The target is a DUF3455 domain-containing protein from a Deltaproteobacteria bacterium.

Target sequence: MQARSTALLVCMIGCAKPGATPLPEGAHGPAAHPAGLVAPTVPPELAVPEGNKLSFMAAAKGVQIYESAADAGGTPAWKLHAPRADLVDDSGASVGSHYGGVDKGLPAGPYWEAKDGSRVHGAKPASVPNPGSIPLLRLEAADTSGNGVFSKVAFIHRLDTTGGAAPAGACDAGKQTEVVYTAKYYFYSTP

Starting minibinder sequence: QNMTPEQKEKEKEKMEKEMEKAKKELMEAMKKNPGDKETIMKLMKKLKFLMKEFYFFLMKYIYQ

Co-folded model of the target and the binder:
């Protein structure tokens, strides 16, 4: 095992050199935030208004649920019914759920619910296409409930999306289908 | 489906007015002639259709 130790030593010696100036305060940077919330950089269309602070984030793993339905006199097409997803932290542990209001007897639109029972309802979108998946979004909160991490959320980002887009082709009216998607959600609260 | 935010809001308002009108028509028919089940059923089907179209519009507008 001497060769492995020697190789590691050489790497450390090579890094240790010169002029390790004792005071580069920048050298300590964000590494002091082991679980810190870092707001993502987004296109201008998705900018969150000043005065709102990133307060929670979670990955989503789940589905977009589509229903085949026709407009008046039209051919059936896949229409978005609702999302259904687990919200997970960086370790993959569940931290909440994501669903459509219709599935809970609530007003239409997307909802996020934390394990502490707080909940936020998204509305008033801005969007940017993400080719091959559902678009990136900024949503304004229409309302919140409960006392917890979502109680003061005012804006929501859906970013880093994969999948979730409606299937191509014809569909039979009344049929539902689920399309796998992933995303990262960022929640911004008023102070 | 390339509507501007302003166009989407106008369409939302139009659909809301259509649904409210359909609700009022149903209520008036039920009040005026509750025995006219054919008319009441037609108006209920119209309202249900408008509500479903509005629902899918909202999901698309908000979350698509």

All structures and binding effects described here are inferred by computation, and none has been observed in an experiment.

## Trial 1: M59L

Changing the binder's M59 to leucine is predicted to be strongly deleterious. In the starting design, which serves as the template, this methionine sits on the second helix and rests against the target's L80 and G109. With leucine, the complex cannot be modelled reliably. Both side chains are hydrophobic, so the difficulty may be shape: methionine is slender and flexible, while leucine forks into a blunt end.

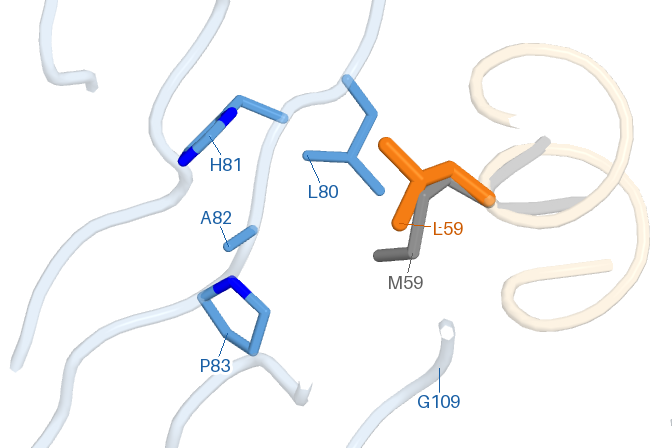
M59L overlaid on the template's pose near target L80, H81 and G109, with the old side chain in gray, the new one in orange and target residues in blue. Dashes in these pictures mark polar contacts in a single prediction; some don't hold up in repeat predictions, and the text doesn't count them.

## Trial 2: M59V

With M59V, the modelled interface deteriorates sharply, and no dependable binding arrangement emerges. Valine is shorter than methionine and branches right next to the backbone. It probably cannot reach across the target's L80 and G109 in the same way, and it is also less comfortable in a helix.

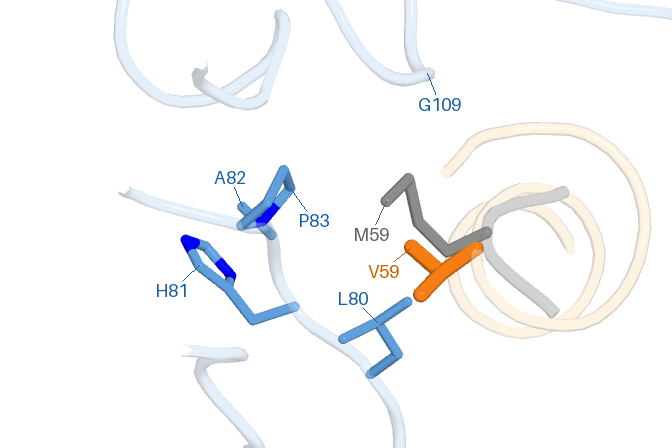
M59V placed on the template's pose, beside target L80, P83 and G109.

## Trial 3: Y63W

Y63W is expected to hurt badly. The binder's Y63, at the end of the second helix, is deeply engaged with the target. It nestles among L80, P83, H98, P110, W112, L137, L139 and R158, and hydrogen bonds to H98 and Y185. The tryptophan variant has no trustworthy placement. Its double ring may be too large for the pocket, and it has no hydroxyl to offer those polar partners.

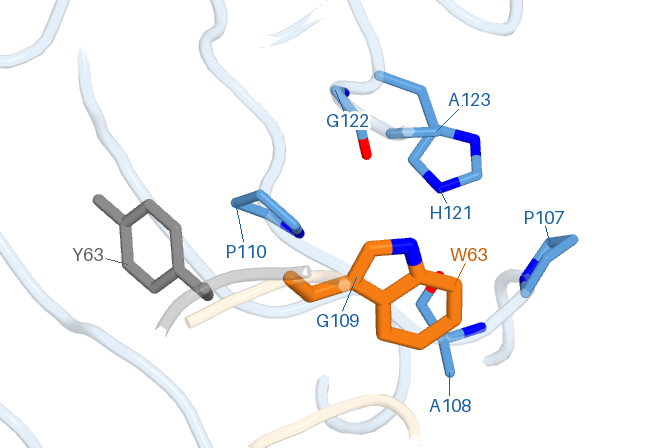
Y63W overlaid on the template's pose, with target A108, G109, P110 and G122 nearby.

## Trial 4: Q64R

The binder's Q64R is predicted to be highly deleterious. This terminal glutamine lies just past the helix, where it hydrogen bonds to the target's Y66 and touches L80. With arginine, the binder's position becomes uncertain. A long, positively charged side chain may be a poor match for a partly hydrophobic spot that also has the target's R158 nearby.

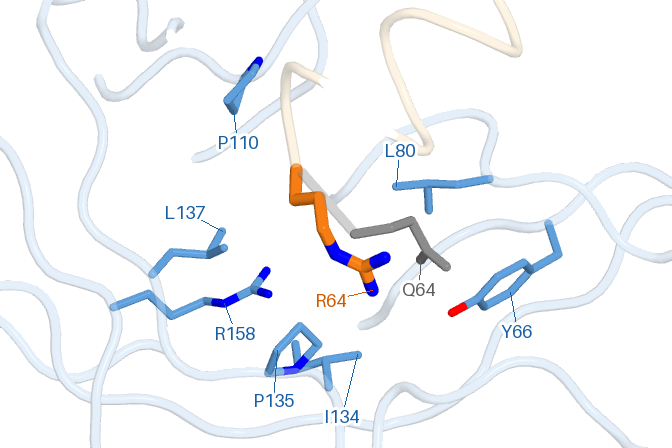
Binder Q64R set on the template's pose among target Y66, L80, I134 and R158.

## Trial 5: Q64L

The modelled interface improves with Q64L in the binder. Leucine keeps the contact with the target's L80 and gives up the hydrogen bond to Y66, so the contacts alone don't account for the gain. One possibility is that a nonpolar side chain suits this surface better, since glutamine must shed bound water to settle there and its hydrogen bond may not repay the cost. The Q64L design becomes the template.

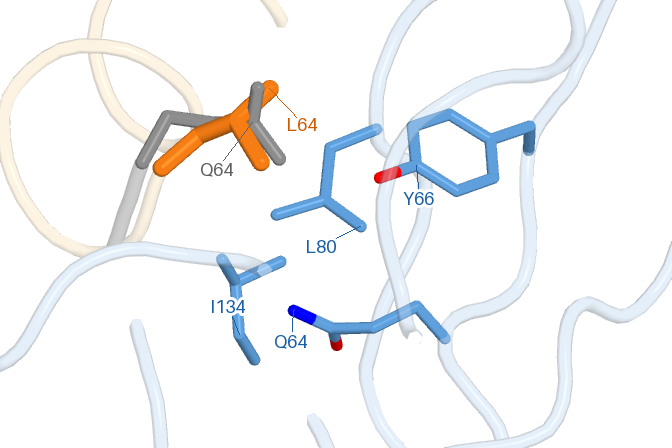
Binder Q64L with target Q64, Y66, L80 and I134.

## Trial 6: I62A

I62A is expected to hurt a great deal. In the template, the binder's I62 lies against the target's P110 and A123, near the end of the second helix. Alanine leaves just a methyl group in its place, and the resulting complex is too uncertain to interpret in detail. Because alanine is good for helices, the likelier cause is the loss of hydrophobic bulk against the target.

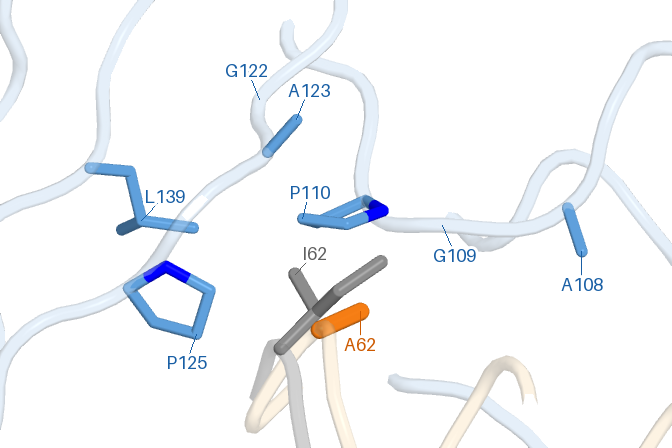
I62A alongside target P110, A123 and L139.

## Trial 7: Y63H

Under Y63H, the modelled interface deteriorates severely, leaving no convincing bound arrangement. The template's Y63 has its pocket contacts and its hydrogen bonds to the target's H98 and Y185, and also makes a backbone hydrogen bond with R158. Histidine is aromatic and can form hydrogen bonds, but it is shorter and more polar. It may neither fill the pocket nor reach the same partners.

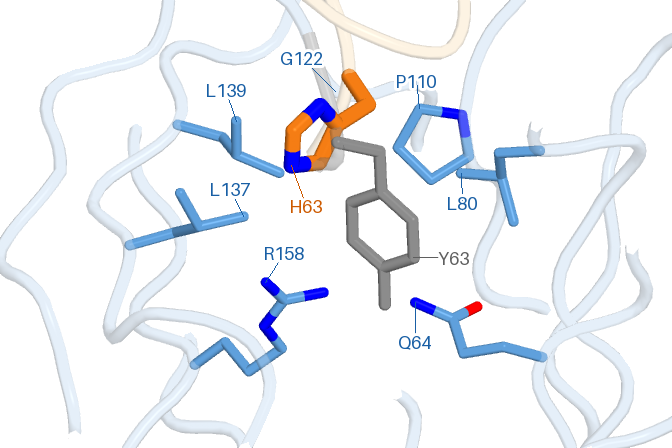
Y63H superimposed on the template's pose, near target L80, P110, L137 and R158.

## Trial 8: F56D

F56D is predicted to be very deleterious. The binder's F56, on the second helix, spreads its ring over the target's E67, A69, K79 and L80. Although E67 and K79 are charged, their carbon stems offer a nonpolar surface. Aspartate, which yields no reliable complex, would leave much of that surface uncovered and bring a negative charge close to E67.

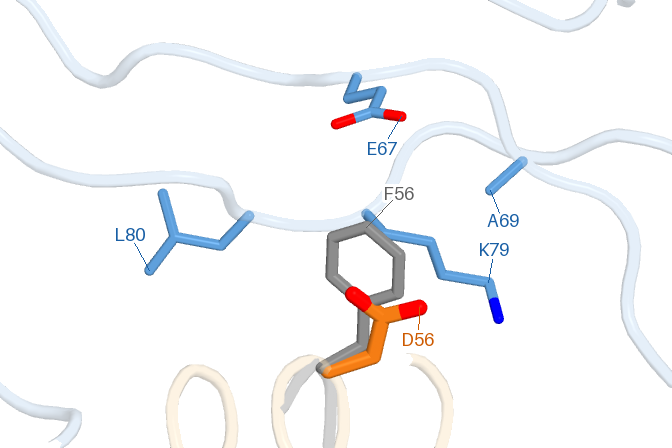
F56D laid onto the template's pose against target E67, A69, K79 and L80.

## Trial 9: Y61P

Y61P is expected to hurt considerably. The binder's Y61 leans on the target's P125, and with proline in its place the prediction cannot settle on a binding mode. The backbone is a plausible culprit. Proline lacks the amide hydrogen that a helix needs, so it could distort the turn that presents the binder's I62 and Y63 to the target.

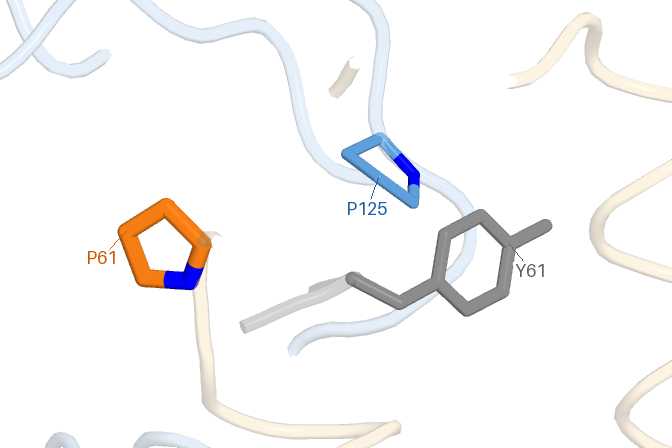
Y61P overlaid on the template's pose next to target P125.

## Trial 10: Y63Q

The modelled interface deteriorates markedly with Y63Q, and the binder's placement is no longer credible. Glutamine can donate and accept hydrogen bonds, which in principle might suit the target's H98 and Y185. However, it has neither tyrosine's reach nor a broad ring to lay between L80, P83 and P110. Polarity alone appears insufficient in this pocket.

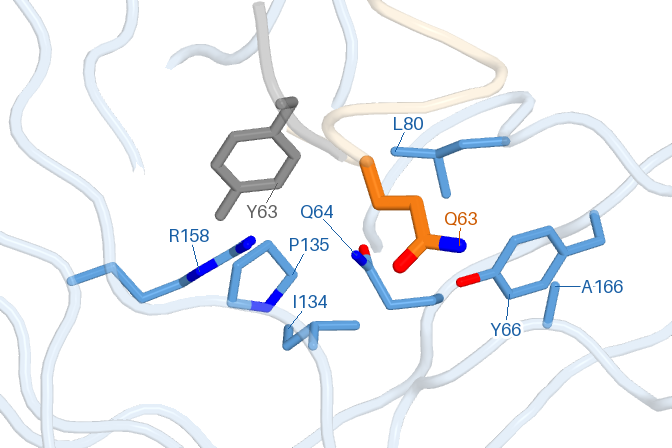
Y63Q shown with target Q64, Y66, L80 and R158.

## Trial 11: M59I

M59I is predicted to be strongly deleterious and gives no well-defined complex. Isoleucine is about as large as methionine, yet it fares poorly, as leucine and valine do. All of these replacements are branched, which suggests that the space by the target's L80 and G109 favors a thin, pliable chain. Glycine has no side chain, so the binder comes up against the target's backbone here, perhaps with little room to spare.

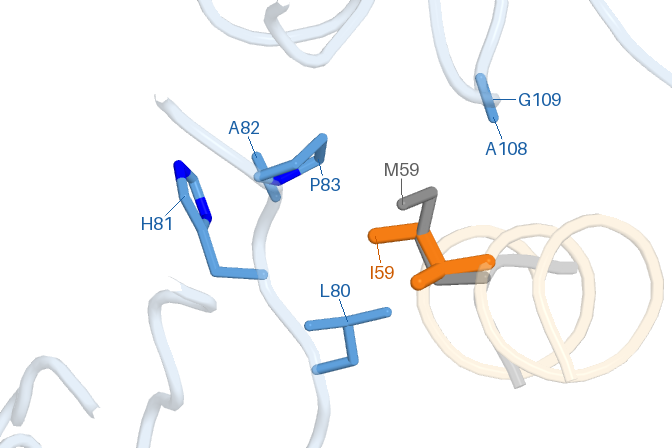
M59I placed on the template's pose, near target L80, A82, A108 and G109.

## Trial 12: Y55F

Y55F is expected to hurt substantially. The binder's Y55, on the second helix, contacts the target's H81, V102 and A108, and hydrogen bonds to the backbone of H81. Phenylalanine keeps the ring and removes only the hydroxyl, yet the complex can no longer be placed with any certainty. This points to the hydrogen bond as an important part of what position 55 supplies.

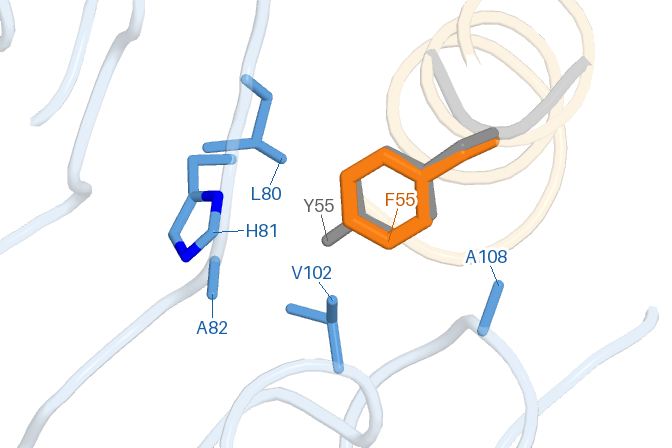
Y55F superimposed on the template's pose beside target H81, V102 and A108.

## Trial 13: Y63R

With Y63R, the modelled interface deteriorates drastically, and no reliable arrangement is found. Arginine is long and rich in hydrogen bond donors, but it does not reproduce the shape of tyrosine's ring. It would also carry a positive charge in among the target's L80, L137 and L139, close to the equally positive R158, which is likely to be costly.

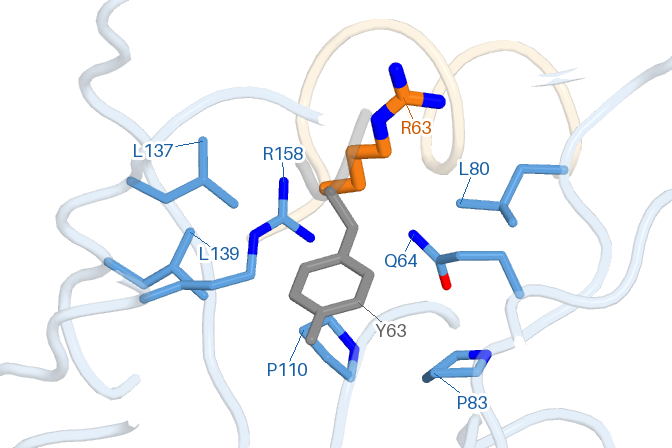
Y63R set on the template's pose among target L80, L137, L139 and R158.

## Trial 14: F56L

F56L is predicted to be highly deleterious. Leucine preserves the hydrophobic character of the binder's F56, but still fails to produce a dependable complex. The target patch running from E67 and A69 to K79 and L80 seems to need the width and flatness of a ring, which a smaller, forked side chain cannot provide.

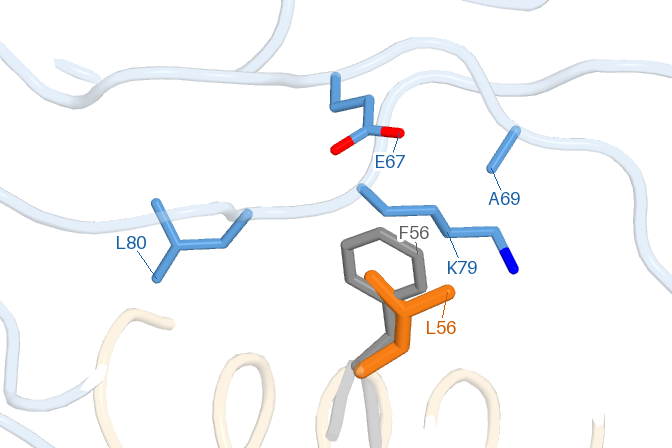
F56L overlaid on the template's pose, facing target E67, A69, K79 and L80.

## Trial 15: Y63F

Y63F is expected to hurt severely, leaving the bound position in doubt. Phenylalanine could in principle fill most of the same pocket, but without a hydroxyl it cannot make side-chain hydrogen bonds to the target's H98 and Y185. Taken with the tryptophan, histidine, glutamine and arginine variants, this suggests that the pocket needs both a ring of tyrosine's size and a polar group at its tip.

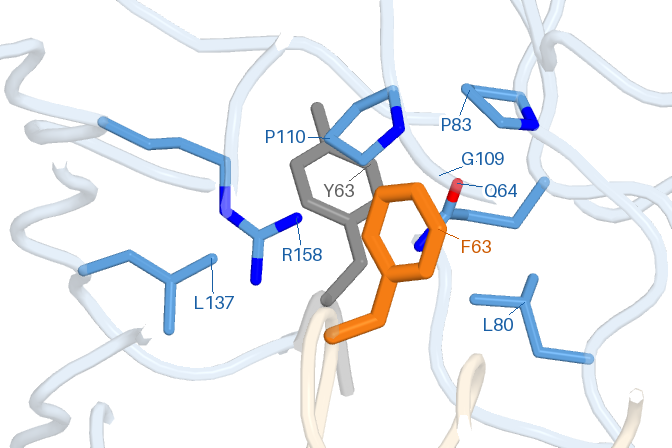
Y63F with target L80, P83, P110 and R158.

## Trial 16: F56K

The modelled interface deteriorates greatly with F56K. Lysine might in principle pair with the target's E67, but no credible complex appears. The binder's K52 already forms a salt bridge with that glutamate, and the target's K79 could repel another positive charge. Like aspartate and leucine, lysine lacks a flat aromatic face, which is the simplest explanation for their shared result.

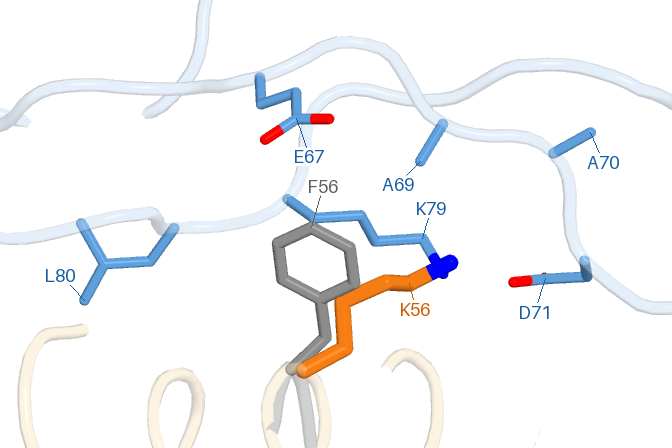
F56K laid onto the template's pose near target E67, A69, D71 and K79.

## Trial 17: Y55N

Y55N is predicted to be strongly beneficial. The binder's new asparagine keeps the hydrogen bond to the backbone of the target's H81 and still touches V102 and A108, although tyrosine's packing against H81 is gone. Other contacts shift too. The binder's F54 now meets the target's A108 and its I62 reaches L139, while its Y63 loses touch with W112, L137 and L139.

A smaller side chain may let the helix seat itself differently while retaining the backbone hydrogen bond. That would fit the poor showing of phenylalanine, which keeps the bulk and loses the polar group. Y55N joins Q64L in the template.

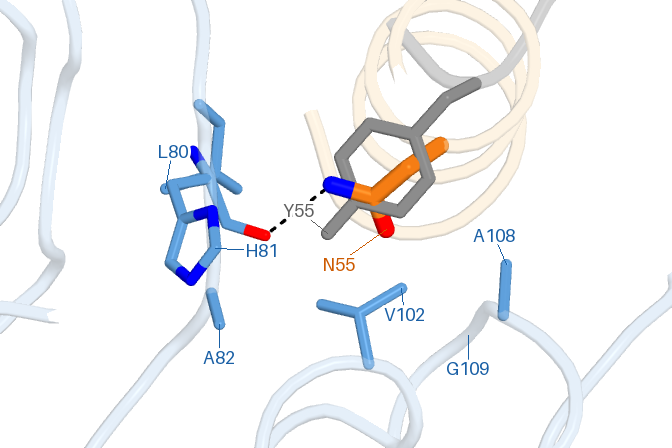
Y55N beside target H81, V102, A108 and G109.

## Trial 18: Y61I

Y61I is predicted to be roughly neutral. The binder's tyrosine rests on the target's P125, whereas isoleucine only grazes it. That contact therefore seems to contribute little, which supports the idea that proline's problem at this position lies in the backbone. With no clear gain, the template keeps Y61.

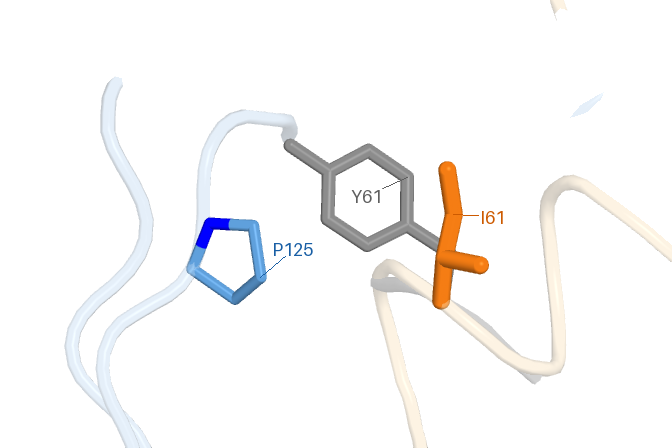
Y61I next to target P125.

## What this target wants

The best design is Y55N/Q64L. Its interface is predicted with confidence and is expected to be much better than that of the starting design.

Final sequence: QNMTPEQKEKEKEKMEKEMEKAKKELMEAMKKNPGDKETIMKLMKKLKFLMKEFNFFLMKYIYL

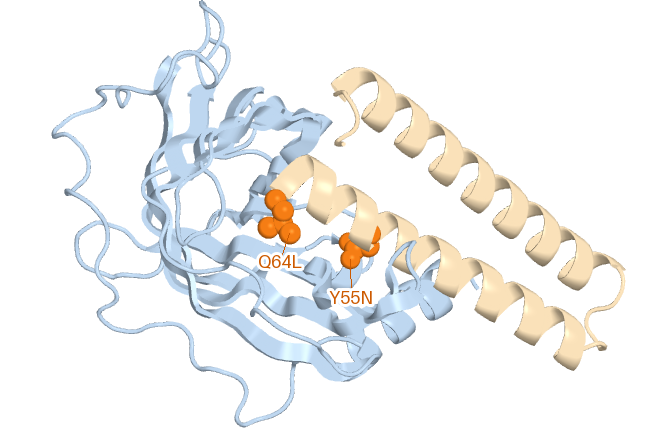
The whole final complex, with the target in pale blue, the binder in pale orange and the side chains that differ from the start as orange spheres.

The predictions favor an intact second helix whose C-terminal stretch carries the interface, with several side chains gathered around the target's L80. At binder position 63 they favor tyrosine, with its ring among the target's L80, P83 and P110 and its hydrogen bonds to H98 and Y185. No replacement tried there is tolerated, including the other aromatics.

Binder position 56 appears to need a broad ring such as phenylalanine over the target's E67, A69, K79 and L80. Position 59 prefers unbranched methionine against L80 and G109, and position 62 needs hydrophobic bulk against P110, A123 and L139.

At binder position 55, the predictions favor a compact polar residue, asparagine, that can hydrogen bond to the target's H81 backbone. At position 64 they favor leucine, which in the final model touches the target's L80 and I134. Position 61 is more forgiving and accepts either tyrosine or isoleucine. The binder's K52 forms a salt bridge with E67, and its F54 and L58 lie against A108, but these positions are untested.

The changes to avoid in the binder are charged residues at 56, arginine at 63 or 64, branched side chains at 59, alanine at 62 and proline at 61. Seemingly conservative swaps also call for care: F56L, M59L, and tyrosine to phenylalanine at 55 or 63 are all expected to hurt badly.